# Fitting a Helical Minibinder to Chorismate Mutase

A tryptophan, the only one in the target, sat near the end of a helix, with basic and nonpolar side chains to one side and a polar loop to the other. That was our site, on chorismate mutase from Halarsenatibacteraceae, and a 71-residue minibinder met it with two helices. Every structure and outcome I will describe was computed rather than measured.

The target sequence: MLAIRGATTIKEDNKESVQNAVRELIKEIWSSNTINESEVISITFSTTSDIKSYYPAKAFRDLGYDRIPLFSSLEPEITGALDHTIRLLIYLERPNSRDVKHIYLNEAANLRPDLID

The starting binder, our first lead: DKKIDLKDDRLLWLMEVIEMKFKHIQKAFELIKENPNSEEIEDYIELFRNSTREFFEAADKFVTEIIKKLN

Backbone model:
Amino acid sequence: MLAIRGATTIKEDNKESVQNAVRELIKEIWSSNTINESEVISITFSTTSDIKSYYPAKAFRDLGYDRIPLFSSLEPEITGALDHTIRLLIYLERPNSRDVKHIYLNEAANLRPDLID
Amino acid sequence: DKKIDLKDDRLLWLMEVIEMKFKHIQKAFELIKENPNSEEIEDYIELFRNSTREFFEAADKFVTEIIKKLN
């Protein structure tokens, strides 16, 4: 069993921004890790409390993924932590282990500068 | 009066998946060709098989959505 972490941010809290952010994050994760849907066991999403317009998990469902178990949670409120943030954790099962690429987009890239390049 | 808007969110994602899975198929096939005796050969074959299945599933969904818009 392997896990992939991902994060991104939005500029404005609205449905379209949440949908676009999730789509872009999933596109990069699928592409960089050569993901096949059959490998995905579950996805847990979290948001900062300032995202109230739409569930990222629902935005993922909007892409047409109906079978993967999803869970949604709220980020802890930490002083100085990044705002308008969507995070996810993907559990997957593959025949063999390959190194995974964790994906951090937009302002969330500042959380993991060691993953750039 | 039948007009297909390719900027529809569902169609956009299906097109991205189709393109992505085509690249995965090509990558898996090259891995098999270049490493036929690798200890990882069964992984490359499984990647090839699964990516091919998902490519055609996405293509079928794309065609289905197009046909719905024509009706």

## The second helix and the polar loop

Following the edit of binder asparagine 50 to aspartate, the first design was predicted to bind about as strongly as before. Asn50 had rested against target Asn36. Aspartate kept the shape and added a negative charge, but the complex could not be placed reliably, so its contacts remained unknown.

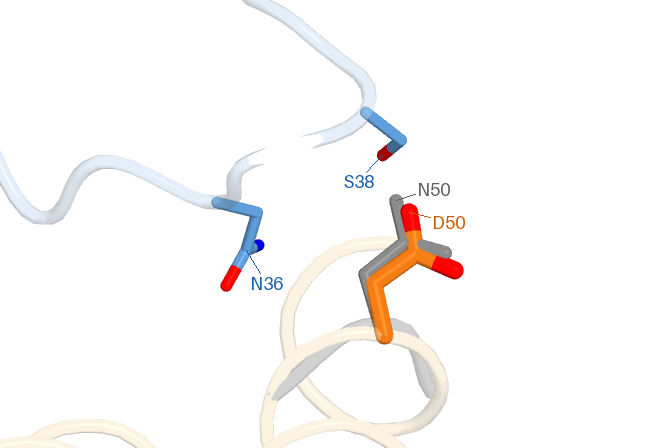
Asparagine 50 to aspartate, with the old side chain in gray, the new one in orange, and target Asn36 and Ser38 in blue. Each close-up shows one of several predicted models, with close polar atoms joined by dashes; the text counts only contacts that most of the models share.

Predicted binding strength for glutamate 54 to arginine was lower than for the current lead. The binder's Glu54 had touched target Asn36 and Glu37 and hydrogen-bonded to the backbone of Glu37 and Ser38. No dependable pose emerged, but arginine cannot accept bonds from backbone amides as a carboxylate can, which may have mattered.

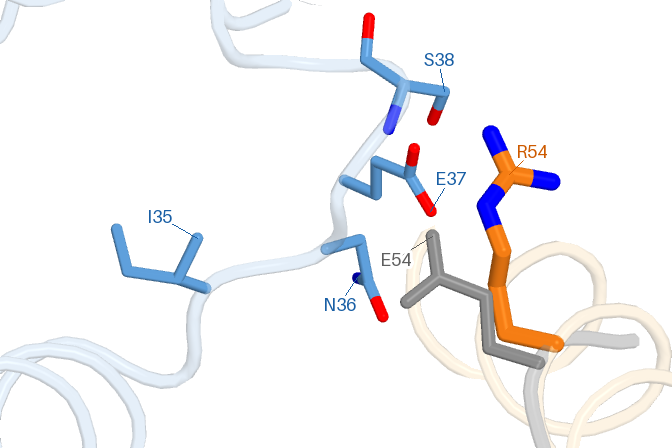
Glutamate 54 to arginine, overlaid on the earlier pose, with target Ile35, Asn36, Glu37 and Ser38.

For glutamate 54 to threonine, the computed verdict was inconsequential, and the current lead stayed. Perhaps the hydroxyl replaced some of glutamate's hydrogen bonding, although without a trustworthy structure that was only a guess.

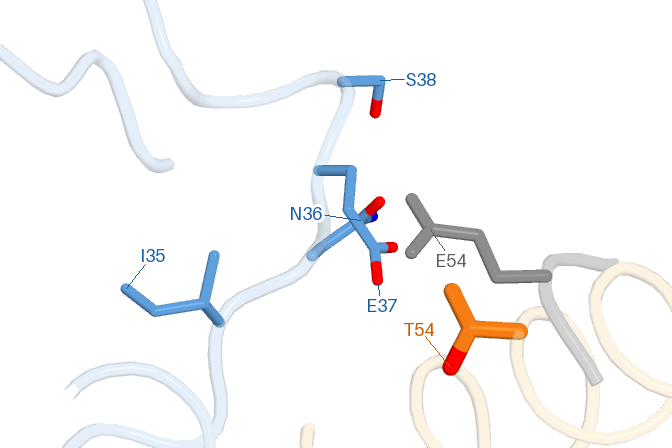
Glutamate 54 to threonine, beside target Ile35, Asn36, Glu37 and Ser38.

The call for leucine 47 to serine was that predicted binding went down. Binder Leu47 had leaned on target Thr34. Serine's position was uncertain, but a small polar residue would plausibly have lost that nonpolar contact.

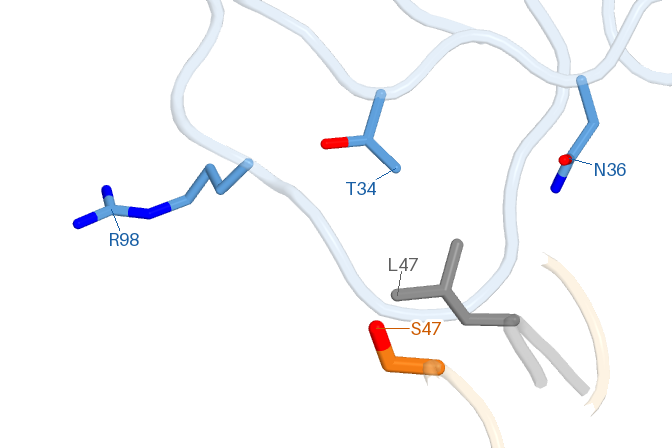
Leucine 47 to serine, with target Thr34, Asn36 and Arg98.

## The two flanks of the site

Next modeled was arginine 10 to leucine, on the binder's first helix, and it appeared to leave binding unaffected. Arg10 had only grazed target Asp62, Leu63 and Gly64, so there may have been little to lose. Leucine could not be located with confidence, and arginine stayed.

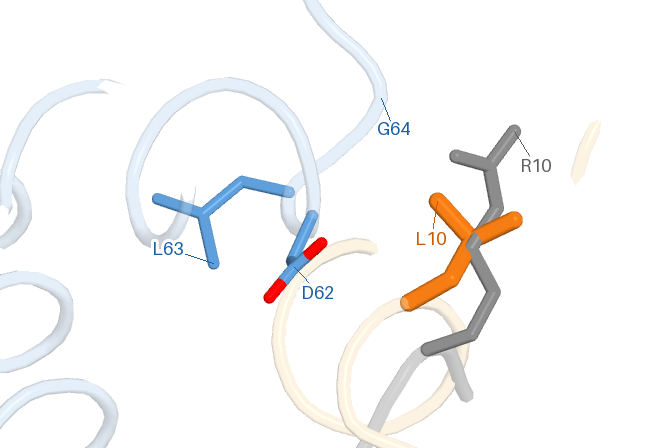
Arginine 10 to leucine, near target Asp62, Leu63 and Gly64.

Following the edit of glutamate 54 to valine, back on the second helix, the binder was expected to bind more weakly. The pose was unresolved, but the comparison with threonine was useful. The two have nearly the same shape, yet valine lacks the hydroxyl, which suggested that this position facing the target backbone needed suitable polar chemistry.

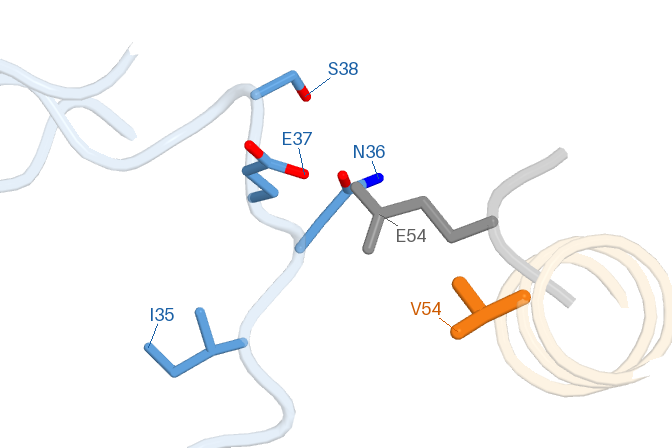
Glutamate 54 to valine, with target Ile35, Asn36, Glu37 and Ser38.

## The first helix and the target's helical face

Modeled binding strength for glutamate 16 to arginine fell below that of the current lead. Binder Glu16 had formed salt bridges with target Arg23 and Lys27. The new arrangement was uncertain, but reversing the charge presumably turned attraction into repulsion.

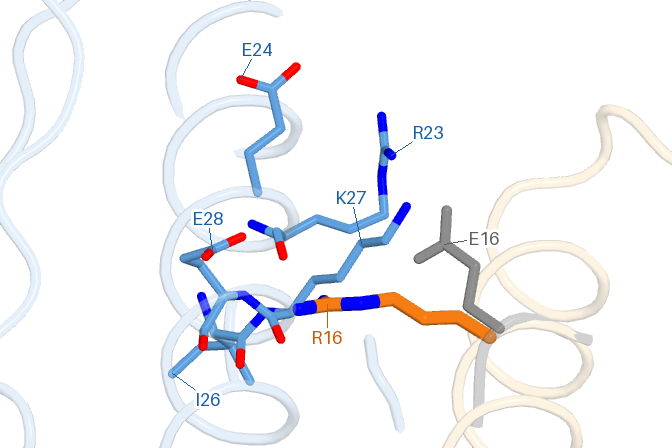
Glutamate 16 to arginine, overlaid on the earlier pose, with target Arg23, Glu24, Ile26, Lys27 and Glu28.

For tryptophan 13 to threonine, the predicted verdict was detrimental. The binder's Trp13 had nestled among target Arg23, Ile26, Lys27, Leu63 and Tyr65. There was no reliable pose to inspect, but threonine was probably too small to cover what the broad indole ring had covered.

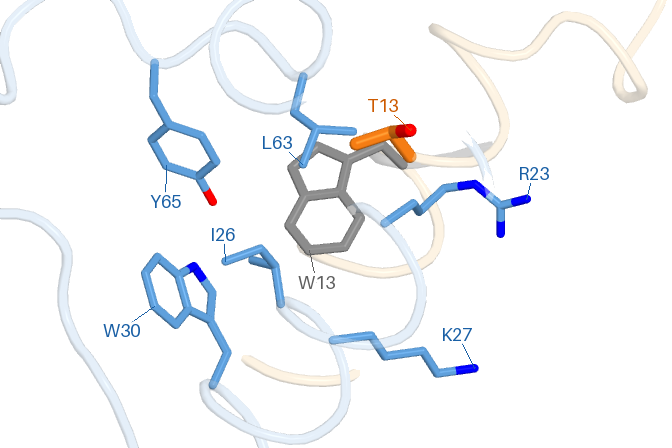
Tryptophan 13 to threonine, overlaid on the earlier pose, with target Arg23, Ile26, Lys27, Trp30, Leu63 and Tyr65.

The call for aspartate 9 to phenylalanine was that predicted binding went up sharply, and this design became the current lead. Binder Asp9 had made no lasting contact, whereas Phe9 lay against target Gln19, Arg23, Asp62 and Leu63. Even charged side chains have carbon stems that a ring can rest on, so phenylalanine likely extended the patch begun by binder Trp13. Removing a negative charge near target Asp62 may also have helped.

Elsewhere, binder Leu12 and Glu16 gained packing against target Arg23, and binder His24 gained a hydrogen bond to the backbone of target Ser31.

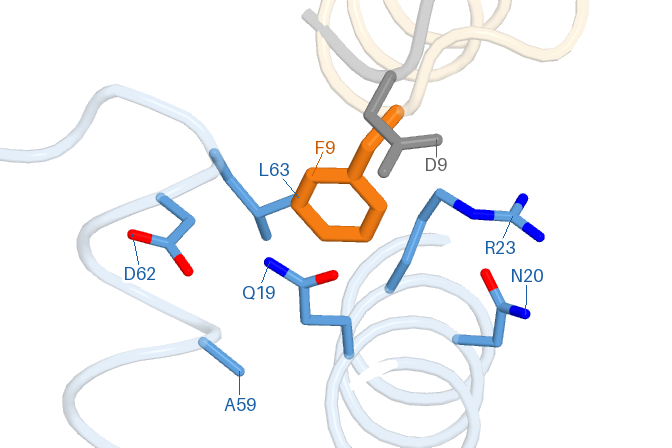
Aspartate 9 to phenylalanine, among target Gln19, Asn20, Arg23, Ala59, Asp62 and Leu63.

## From the loop's edge to the target's tryptophan

What was modeled next was glutamate 54 to aspartate, and it appeared to impair binding. In the current lead, binder Glu54 touched target Asn36 and hydrogen-bonded to the backbone of Glu37. Aspartate kept only the Asn36 contact, apparently falling a carbon short. Charge alone was therefore not enough, although the contacts did not explain why threonine, also short, had been tolerated earlier.

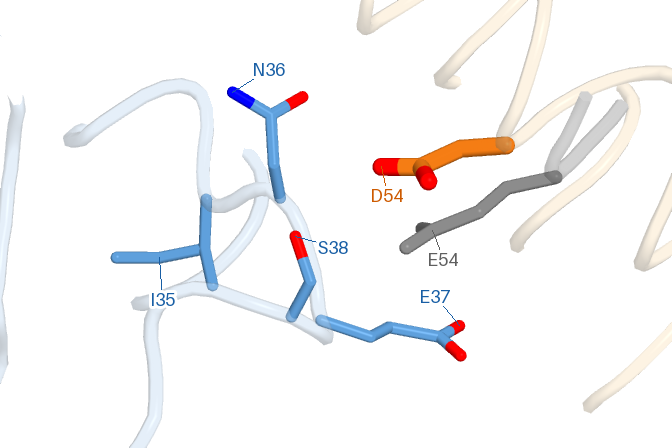
Glutamate 54 to aspartate, with target Ile35, Asn36, Glu37 and Ser38.

Following the edit of methionine 20 to isoleucine, the binder was predicted to hold on about as well as before. Both side chains lay against target Lys27, Trp30 and Ser31, so either nonpolar shape seemed to serve. Methionine was kept.

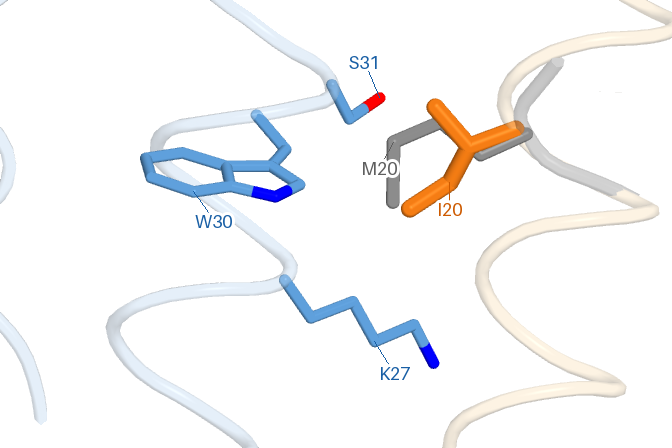
Methionine 20 to isoleucine, against target Lys27, Trp30 and Ser31.

Computed binding strength for valine 17 to leucine was higher than for the current lead, and the edit was carried forward with Phe9. Binder Val17 had no consistent partner, while the longer leucine just brushed target Trp30 and Tyr65. It may have filled space beside those rings, though such light contact did not fully explain the gain.

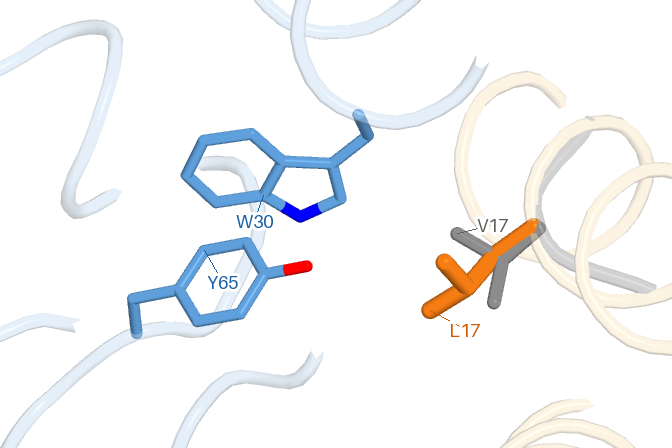
Valine 17 to leucine, near target Trp30 and Tyr65.

Methionine 20 to isoleucine was then tried with Leu17 in place, and the predicted verdict was again inconsequential. The contacts with target Lys27, Trp30 and Ser31 persisted. A larger neighbor one turn away had evidently created no preference, and Met20 remained.

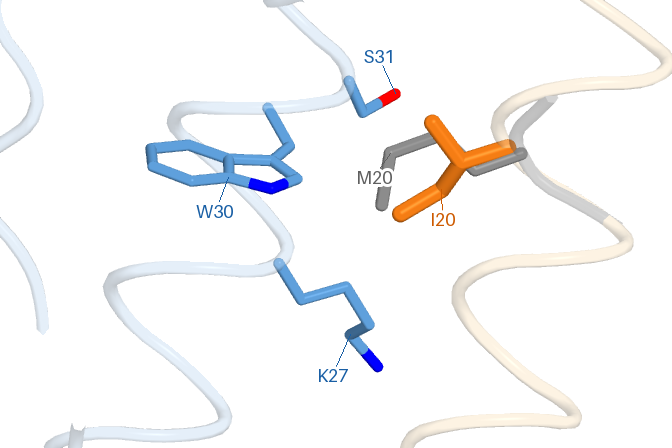
Methionine 20 to isoleucine in the Leu17 binder, with target Lys27, Trp30 and Ser31.

## The polar contacts of the first helix

The call for glutamate 16 to leucine was that modeled binding went down. Leucine still touched target Lys27, but gave up the salt bridges and the packing against Arg23. Binder Arg10 also lost the packing and backbone hydrogen bond it had by then made with target Leu63, while binder Leu47 and Glu54 picked up contacts with target Thr34 and Glu37, respectively. Together with the arginine result, this pointed to a need for negative charge at position 16.

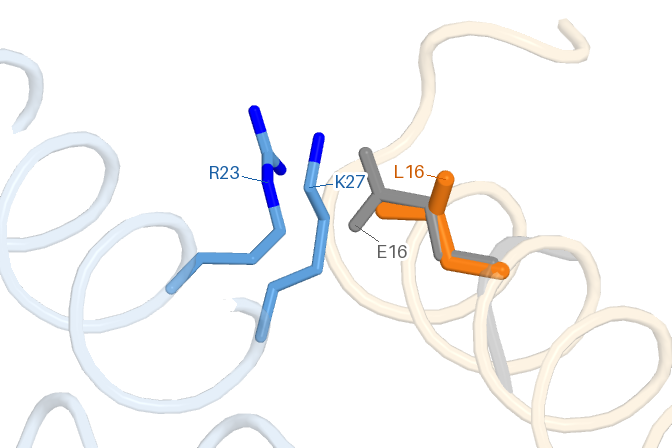
Glutamate 16 to leucine, with target Arg23 and Lys27.

The next case modeled was lysine 21 to isoleucine, and it appeared to weaken binding. Binder Lys21 had hydrogen-bonded to target Asn36 and the backbone of Ile35. Isoleucine, whose side chain cannot donate such bonds, found no stable contact, and the binder shifted.

In the new pose, binder Leu6 met target Asp62 and binder Leu47 met target Thr34. However, binder His24 left Thr34, and binder Glu54 came close to the similarly charged target Glu37. I took this to mean that lysine had helped hold the helix in position.

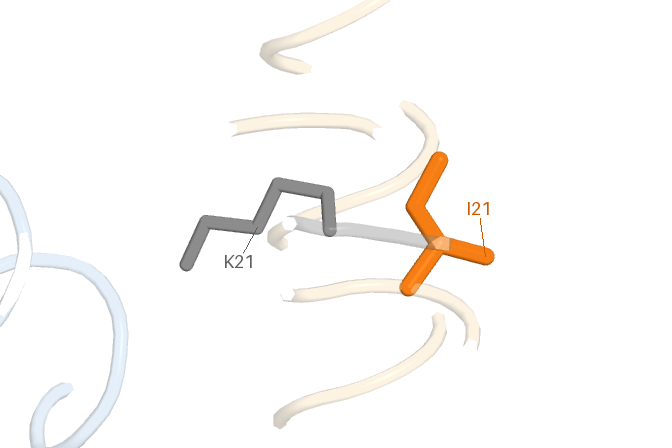
Lysine 21 to isoleucine, with the old binder overlaid on the new pose and no target residue close enough to draw.

Following the edit of lysine 21 to glutamate, the design was predicted to bind more weakly. Glutamate only skimmed target Ile35 and Asn36, and binder Arg10 lost its bond to the backbone of target Leu63. New contacts, from binder Ser51 to target Asn36 and from binder Glu54 to target Glu37 and Ser38, did not compensate. Both replacements at position 21 had removed a long hydrogen-bond donor, the likely common cause.

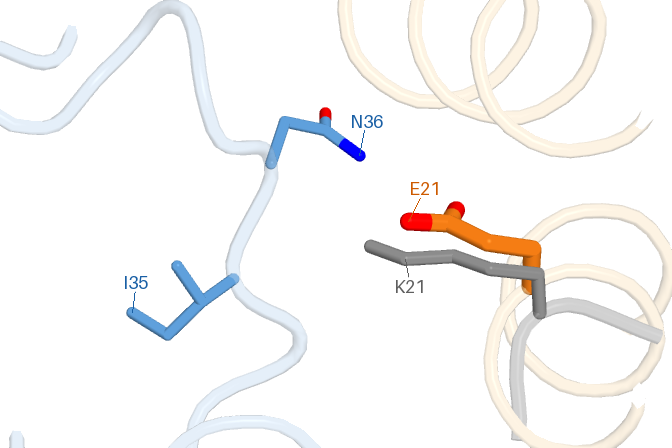
Lysine 21 to glutamate, beside target Ile35 and Asn36.

Predicted binding strength for histidine 24 to asparagine rose above that of the current lead, and the edit was kept. Binder His24 had rested on target Thr34. Asparagine preserved that contact and added a hydrogen bond to the backbone of target Ile35, so its compact amide seemed to suit the loop.

Other contacts moved too, and may have contributed. Binder Trp13 gained a hydrogen bond to target Tyr65, and binder Leu47 settled against target Thr34. Binder Lys21 traded its bond with target Asn36 for packing against Glu37.

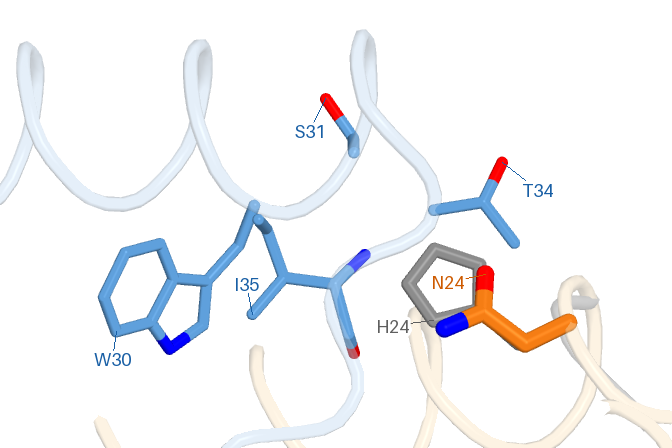
Histidine 24 to asparagine, with target Trp30, Ser31, Thr34 and Ile35.

## The whole interface

That design was the best overall, combining aspartate 9 to phenylalanine, valine 17 to leucine and histidine 24 to asparagine. It was predicted to bind far better than the start, and its interface was modeled with confidence.

The final sequence: DKKIDLKDFRLLWLMELIEMKFKNIQKAFELIKENPNSEEIEDYIELFRNSTREFFEAADKFVTEIIKKLN

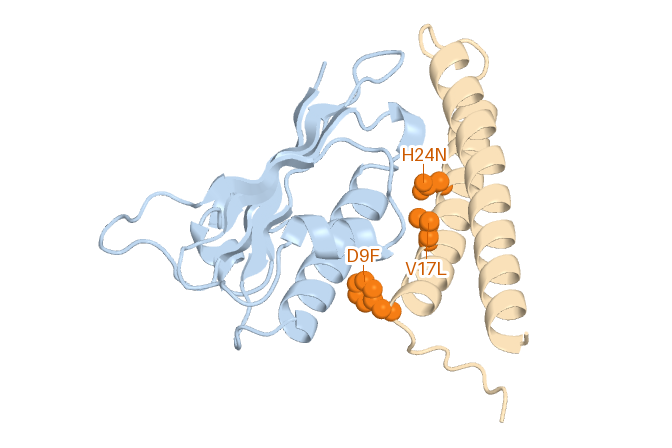
The final complex, with the target in pale blue, the binder in pale orange, and the side chains that differ from the start as orange spheres.

So what did this target want? On its helical face, the predictions favored large aromatic residues at binder positions 9 and 13, both against target Arg23 and Leu63, and glutamate at 16 to pair with target Arg23 and Lys27. Methionine and isoleucine served about equally at 20. Leucine was preferred to valine at 17, although its partner in the final model was target Glu37, leaving the reason open.

Along the loop, the predictions favored side chains able to hydrogen-bond to the target's backbone: lysine at 21, asparagine at 24 and glutamate at 54, supported by a nonpolar leucine at 47. Glu54 kept its bonds despite the nearby negative charge of target Glu37, and threonine was its only tolerated replacement among those tried.

The predictions argued against shrinking binder Trp13 or Leu47 to small polar residues, removing or reversing the charge at 16 or 21, and putting arginine, valine or aspartate at 54. The favored binder laid rings across the target's helices and reached its loop with polar groups of suitable length.